# Designing an antibody against a DUF5348 protein

The starting design is an antibody Fv modelled against a DUF5348 domain-containing protein from Bacillota. All structures and binding effects described here come from computation rather than measurement.

Target sequence: MMRRGVEMRYDSQQDRWVVVLGNREYGLHCGEYFQLLVGKTNIACRLELDSEWYVIMQDVRLNLKIQETYRVII

Starting design: VH: EVQLVQSGAEVKKPGSSVKVSCKASGGSFRDHVTSWVRQAPGQGLEWMGGYFPIVDKANYAQKFQGRVTITADESTSTAYMELSSLRSEDTAVYYCARGLEPSDDNPNRPYDAFGYWGQGTLVTVSS VL: DIQMTQSPSSLSASVGDRVTITCRASQSVRSDLNWYQQKPGKAPKLLIYDADSLHSGVPSRFSGSGSGTDFTLTISSLQPEDFATYYCQQHLSIPRTFGQGTKLEIK

Computed backbone of the complex, before any changes:
């Protein structure tokens, strides 16, 4: 059974978060909306960057951890 | 080699819609974001949005949100940009554009630099 | 939106001159900055991507530099065919934004 969404991981060489799409990767931009999968829930969020990469979701800021892998619906 | 060929010039009345096509040849169509950039007479370049077929995702400049729709037909390798509720200030040349291929110059950043452009489509909005 | 401001808006120069065009972003775009050349009646042409990388087929007299908010396009020895308008463009953020353009006229 395939998992929901696609993998989003940090690419340190590009300093970007990328979405893995089979054998290709899509680099995300600041201001881009997607859904972050947290447990069984999809949460709409927007990617941003100041001194750290973060998402804004439901009026809450979540700093992304560059060693973590997240699942998203683009 | 990638080529982008756009539909011909159009004259439209205020309040109507226009749909511009961009047919791609060479390279893989599905693997690229097709972006749309316009240029009013004597003015600079303005990014409108882009569409990525693999994830069926469009991103639009907020200025055009609600009036622009960017789509694609993979079977014909053709991207489309439709702009509704036209106004005289929408008179411009509309370009489609694509990023670099992974192997063009730098495999790590292929689609963020517009290396391929269509010839442009003049849309004139006048009463 | 990240605002891109070019300086100067226009200039005239002689063949052989060293020409410098600057681009300033309203907030850091890191090195995610491209330069384009556009001749009258034609689509833009990519010159420099990611601040300092020369695109294939572009003459080596063109170079780019900068990071963060301040960027420079340099033409080391101006040629007659360099008459054009030049645009910078950031690609860190959506919407992607262009500078207002710099019109270069050859004397």

Heavy-chain residues carry the prefix H:, light-chain residues carry L:, and unprefixed residues belong to the target. Numbering is sequential along each chain.

The Fv sits across several target strands and their connecting loops. H:Asp31 forms a salt bridge with Arg24. In CDR-H2, H:Phe52, H:Ile54 and H:Val55 gather around Leu21, while H:Lys57 and H:Asn59 engage Glu32. CDR-H3 reaches Gln14, Arg16, Tyr26 and His29. On the light chain, L:Arg30 pairs with Asp15, L:Asp32 pairs with Arg16, and CDR-L3 lies along His29 and Cys30.

Each candidate is built from and compared with the baseline, the best design so far.

## Candidate 1

Q: What does L:Leu92Phe do?

A: Predicted affinity is about unchanged, so the baseline stays. In CDR-L3, L:Leu92 rests against Cys30 and Leu49, and its backbone hydrogen-bonds to that of Cys30. Phenylalanine loses the hydrogen bond but still covers both residues, suggesting that this nonpolar patch accepts either large hydrophobic side chain.

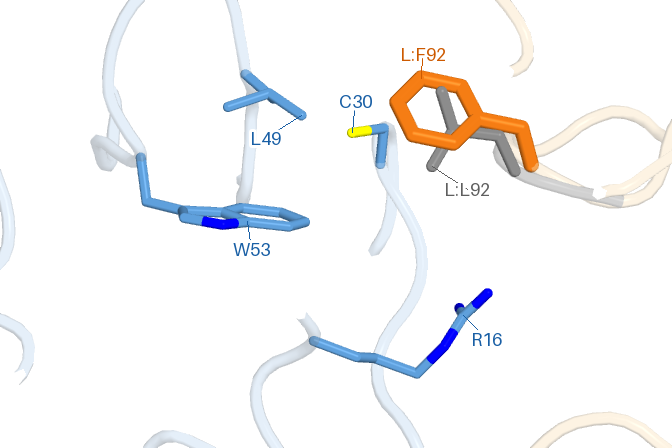
L:Leu92Phe beside Cys30 and Leu49, with the old side chain in gray, the new one in orange and target residues in blue. Throughout, dashed lines are the polar contacts of just the one model drawn; the discussion ignores those that don't recur across predictions.

## Candidate 2

Q: How does L:Leu92Glu fare?

A: It is predicted to weaken binding greatly and is dropped. The variant has no reliable modelled position on the target, so its contacts cannot be read. Placing a carboxylate where leucine met Cys30 and Leu49 probably costs both hydrophobic contact and the water around the charge.

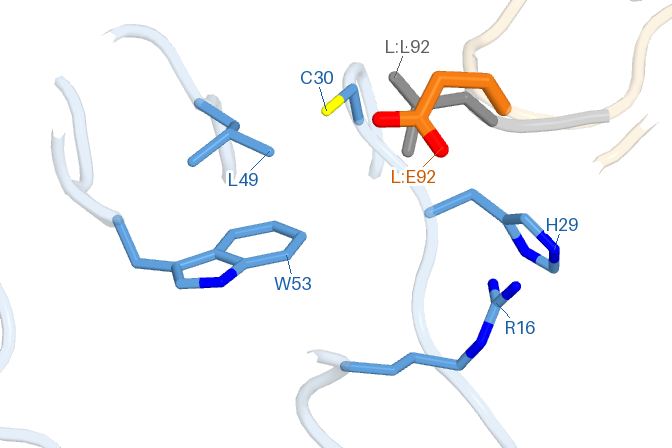
L:Leu92Glu with Arg16, Cys30 and Leu49.

## Candidate 3

Q: What follows from H:Tyr111Gln + H:Asp112Tyr?

A: The modelled interaction gets much weaker, and neither substitution is kept. In the baseline's CDR-H3, H:Tyr111 lies against Tyr26, while H:Asp112 forms a salt bridge with Arg16 and a hydrogen bond with His29. The variant's placement is uncertain. Losing the ring at one position, or trading charge for bulk at the other, could be responsible.

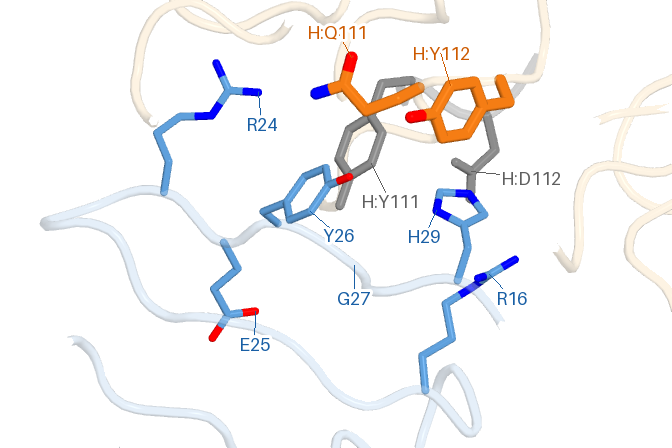
H:Tyr111Gln + H:Asp112Tyr laid onto the earlier design's pose, near Arg16, Tyr26 and His29.

## Candidate 4

Q: What is the effect of H:Asn108Thr?

A: Predicted binding holds roughly level, and asparagine stays. This CDR-H3 residue contacts Gln14 and makes a hydrogen bond to it through its own backbone. Threonine only grazes Gln14, which suggests that the original contact contributes little.

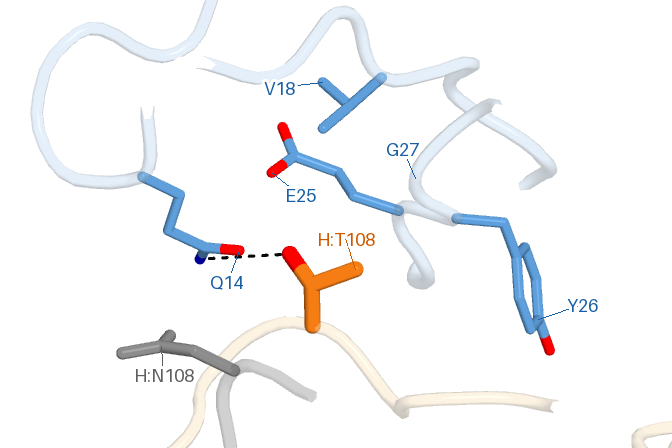
H:Asn108Thr near Gln14, with the old binder laid onto the new pose.

## Candidate 5

Q: What happens with H:Phe52Ile + L:Ile94Leu?

A: The pair is predicted to improve binding and becomes the baseline. In CDR-H2, H:Phe52 touched Leu21 and Tyr26, whereas isoleucine retains only Tyr26. In CDR-L3, L:Leu94 does what isoleucine did, lying against His29 and Glu32 and sharing a backbone hydrogen bond with Cys30. Nearby, L:His91 loses its backbone hydrogen bond to His29. These contacts do not explain the gain, and neither substitution can be credited separately.

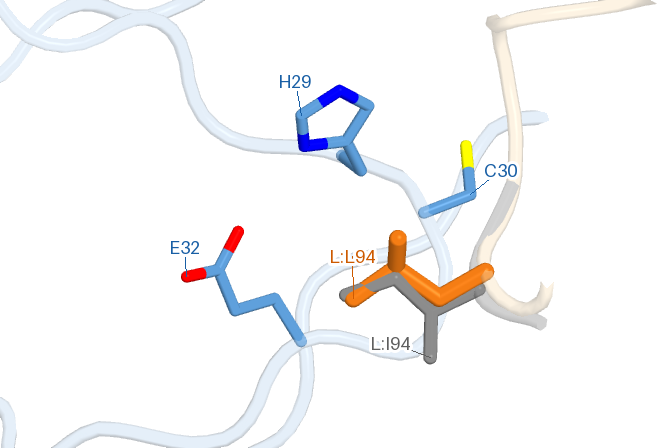
L:Ile94Leu beside His29, Cys30 and Glu32.

## Candidate 6

Q: How does L:Ser93Leu affect the complex?

A: Predicted affinity decreases sharply, so serine remains. L:Ser93 sits against Cys30, between the two CDR-L3 residues that hydrogen-bond to the Cys30 backbone. The leucine variant yields no dependable binding arrangement. Its extra bulk may disturb the close approach of the two backbones.

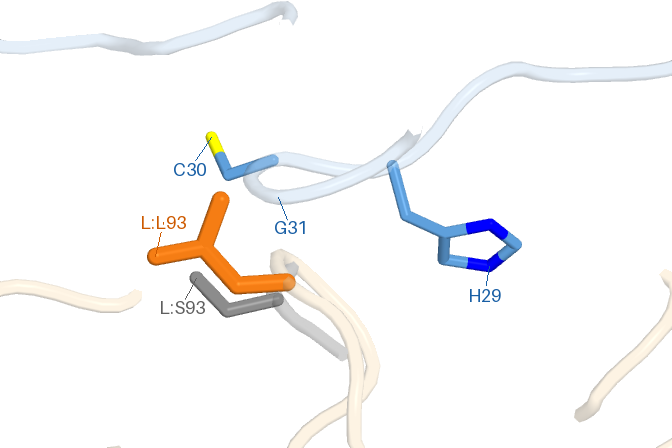
L:Ser93Leu laid onto the earlier design's pose, near His29, Cys30 and Gly31.

## Candidate 7

Q: What comes of L:Arg30Tyr + L:Leu94Tyr?

A: Together they are predicted to impair binding severely, and both are discarded. L:Arg30 in CDR-L1 had contacted Leu49 and formed a salt bridge with Asp15, while L:Leu94 lay against His29 and Glu32. The variant cannot be placed with confidence. It removes a positive charge and adds two bulky rings, and this candidate cannot separate those effects.

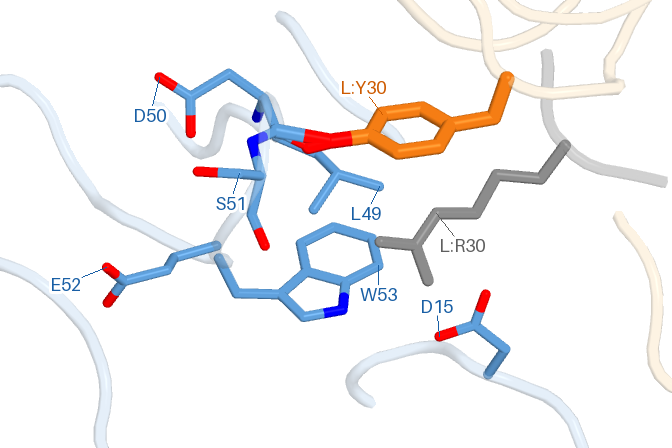
L:Arg30Tyr with Asp15, Leu49 and Trp53.

## Candidate 8

Q: What does H:Asn59Thr + L:Leu94Ala change?

A: The modelled interaction is about as strong as before, and the baseline is retained. H:Asn59 in CDR-H2 hydrogen-bonded to Tyr26 and Glu32, which threonine only brushes. L:Ala94 gives up the side-chain contacts with His29 and Glu32 but preserves the backbone bond to Cys30.

CDR-H2 also adjusts: H:Lys57 loses its salt bridge with Glu32 and gains a hydrogen bond to the Ile74 backbone, and H:Ile54 reaches Val20 and Glu25. Either the lost contacts matter little or the new ones offset them.

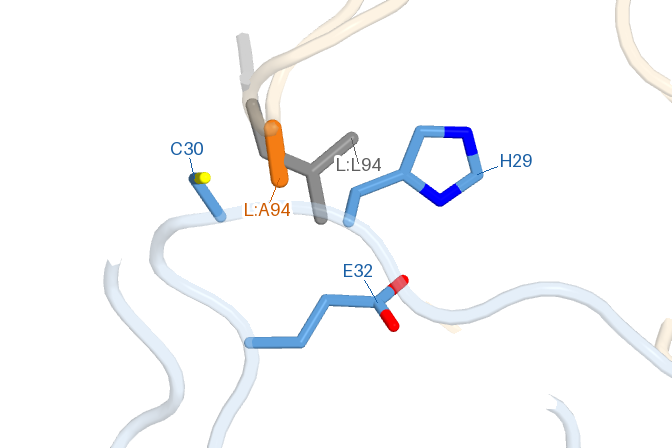
L:Leu94Ala beside His29, Cys30 and Glu32.

## Candidate 9

Q: Where does L:Leu94Phe lead?

A: It is predicted to weaken binding and is not carried forward. Phenylalanine keeps leucine's contacts with His29, Cys30 and Glu32. Elsewhere, H:Val55 moves from Leu21 to Tyr26, H:Asn59 loses its hydrogen bond to Tyr26, and H:Asp31 fits less closely against Arg24. The larger ring may nudge the heavy chain into a less favorable position.

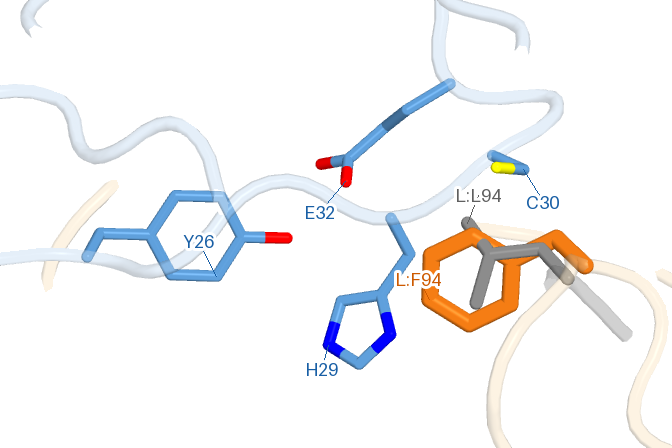
L:Leu94Phe with Tyr26, His29, Cys30 and Glu32.

## Candidate 10

Q: How does H:Arg30Val + L:Ser93Glu perform?

A: Predicted affinity decreases steeply, leaving the baseline in place. H:Arg30 in CDR-H1 had no consistent target contact, and valine only skims Arg24. L:Glu93 still touches Cys30 but brings a negative charge close to Glu48, and L:His91 loses its hydrogen bonds to Arg16. Repulsion and disturbance of CDR-L3 are plausible causes, although the heavy-chain substitution may contribute.

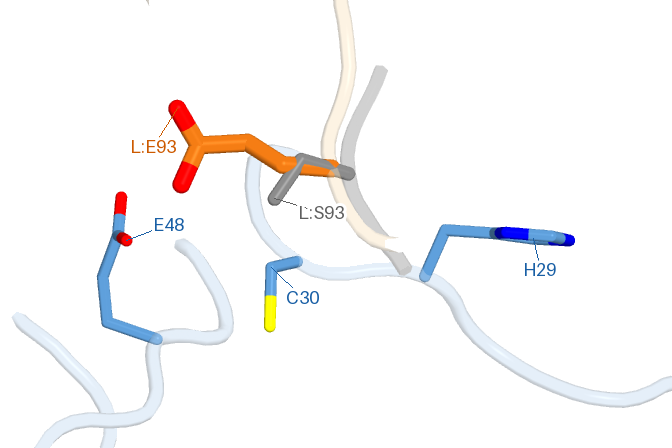
L:Ser93Glu near His29, Cys30 and Glu48.

## Candidate 11

Q: What is the result of L:Leu92Val?

A: The modelled interaction gets far weaker, and leucine is retained. Valine keeps the backbone hydrogen bond with Cys30 but loses the side-chain contacts with Cys30 and Leu49. L:His91 also loses its backbone bond to Arg16. Since phenylalanine was tolerated and glutamate was not, this position appears to need a side chain that is both nonpolar and long enough to cover the patch.

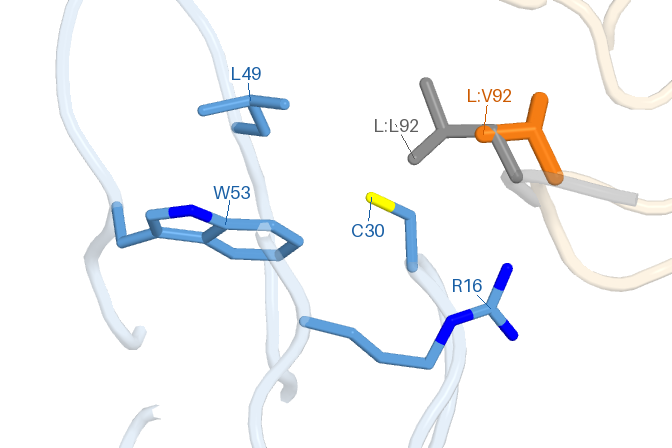
L:Leu92Val with Arg16, Cys30 and Leu49.

## Candidate 12

Q: What does L:Ser93Lys do?

A: This substitution is predicted to impair binding and is set aside. Lysine keeps serine's contact with Cys30 and adds a salt bridge with Glu48. However, H:Asn59 loses its hydrogen bond to Tyr26 and its close fit against Glu32, and H:Asp31 loosens against Arg24. Leucine, glutamate and lysine have all appeared in poorer candidates, so small size may matter more here than complementary charge.

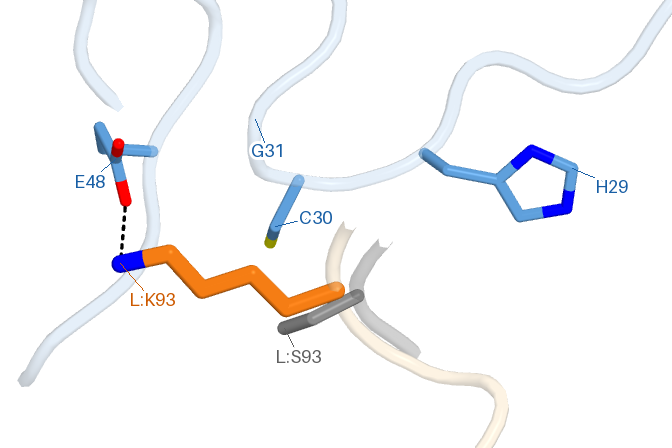
L:Ser93Lys near His29, Cys30 and Glu48.

## Candidate 13

Q: What happens with L:Arg30Tyr alone?

A: Predicted affinity decreases greatly, so arginine stays. The variant has no trustworthy placement on the target. Tyrosine cannot reproduce the salt bridge with Asp15, and its ring may fit poorly where arginine's flexible chain met Leu49. This substitution is enough to account for candidate 7, leaving the effect of L:Leu94Tyr unresolved.

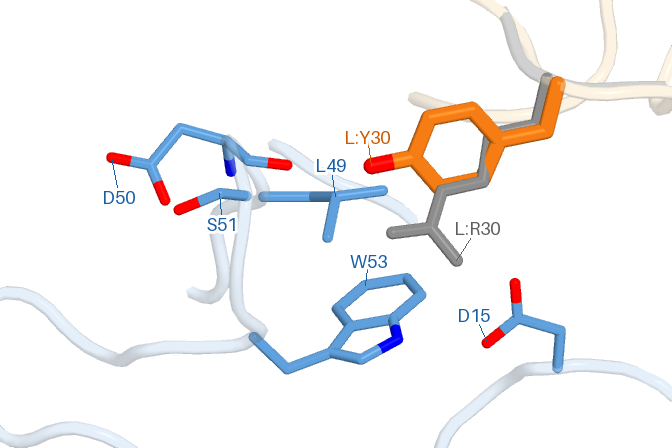
L:Arg30Tyr laid onto the earlier design's pose, near Asp15, Leu49 and Trp53.

## Candidate 14

Q: How does H:His32Glu fare?

A: It is predicted to strengthen binding greatly and becomes the baseline. The histidine in CDR-H1 had no stable target contact, whereas glutamate forms a salt bridge with Arg24, already a partner of H:Asp31. In addition, H:Asp31 gains a hydrogen bond to the Asn23 backbone and H:Ile52 reaches Leu21, though H:Asn59 loses its bond to Tyr26. The gain probably comes from giving the positive arginine another acidic partner, using a previously idle position.

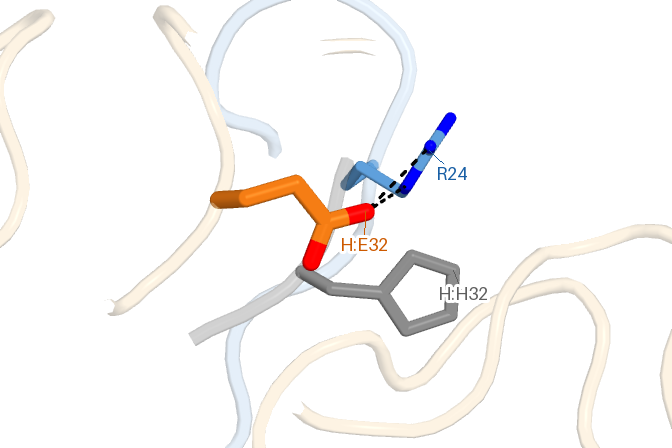
H:His32Glu beside Arg24.

## Candidate 15

Q: What follows from H:Val55Ile + L:Leu94Ser?

A: The modelled interaction gets weaker, and neither substitution is adopted. In CDR-H2, H:Ile55 keeps valine's contact with Leu21 and also reaches Ile74. L:Ser94 retains the backbone bond to Cys30 but loses contact with His29 and Glu32. Meanwhile, H:Ile52 leaves Leu21, and H:Asp31 swaps its hydrogen bond to Asn23 for one to Tyr26. Alanine at L:94 lost the same contacts as serine in candidate 8 with no clear penalty, so that loss alone is an incomplete explanation.

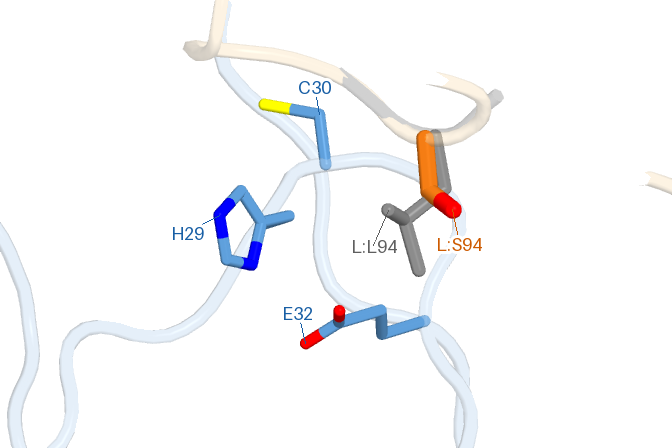
L:Leu94Ser beside His29, Cys30 and Glu32.

## Candidate 16

Q: What is the effect of H:Asp112His?

A: Predicted affinity increases, and the substitution is kept. In this baseline, the CDR-H3 aspartate has only a marginal contact with Arg16. Histidine settles against Tyr26 and His29 and hydrogen-bonds to the Gly27 backbone. H:Tyr111 leaves Tyr26 and gains a hydrogen bond to Asp11, the backbone of H:Arg109 bonds to Gln14, and H:Asn59 recovers its bond to Tyr26.

A compact polar ring seems to suit this spot because it offers both surface contact and hydrogen bonding. Candidate 3 placed a larger ring here, but it also changed H:Tyr111, so it does not isolate ring size.

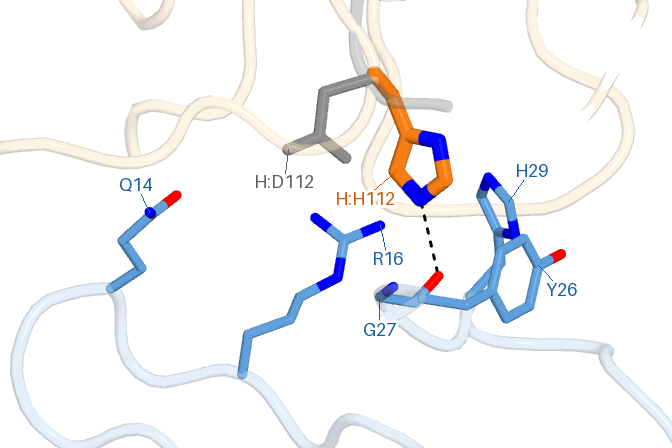
H:Asp112His with Arg16, Tyr26, Gly27 and His29.

## The resulting design

The best design overall is candidate 16, carrying H:His32Glu + H:Phe52Ile + H:Asp112His + L:Ile94Leu. It is predicted to bind much more strongly than the start, and its interface is modelled with confidence.

Final design: VH: EVQLVQSGAEVKKPGSSVKVSCKASGGSFRDEVTSWVRQAPGQGLEWMGGYIPIVDKANYAQKFQGRVTITADESTSTAYMELSSLRSEDTAVYYCARGLEPSDDNPNRPYHAFGYWGQGTLVTVSS VL: DIQMTQSPSSLSASVGDRVTITCRASQSVRSDLNWYQQKPGKAPKLLIYDADSLHSGVPSRFSGSGSGTDFTLTISSLQPEDFATYYCQQHLSLPRTFGQGTKLEIK

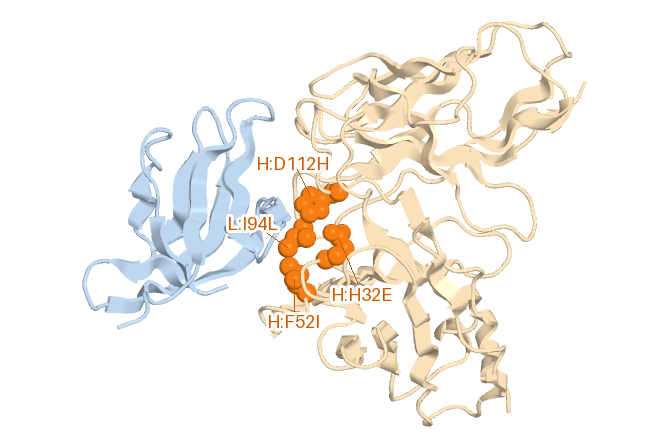
The whole final complex, with the target in pale blue, the binder in pale orange and side chains that differ from the start as orange spheres.

## What this target wants from a binder

The predictions favor acidic side chains around Arg24. H:Glu32 gives the largest predicted improvement, and it shares that arginine with H:Asp31 and H:Glu101 in the final model. On the light chain, the predictions favor keeping L:Arg30 opposite Asp15. L:Asp32 and L:His91 engage Arg16, though neither was varied.

The modelled interface also relies on well-fitted nonpolar side chains and rings. Leucine or phenylalanine at L:92 covers Cys30 and Leu49, and the aliphatic residues at H:52, H:54 and H:55 surround Leu21. Histidine at H:112 fits against Tyr26 and His29 while bonding to Gly27. Serine at L:93 and leucine at L:94 suit the close backbone pairing with Cys30. H:108 appears more forgiving, as do H:59 and L:94 when changed together to threonine and alanine.

The predictions argue against valine or glutamate at L:92, larger side chains at L:93, phenylalanine at L:94 and tyrosine at L:30. They favor a new salt bridge when the surrounding fit survives, as at Arg24, but not when other contacts loosen, as with lysine reaching for Glu48.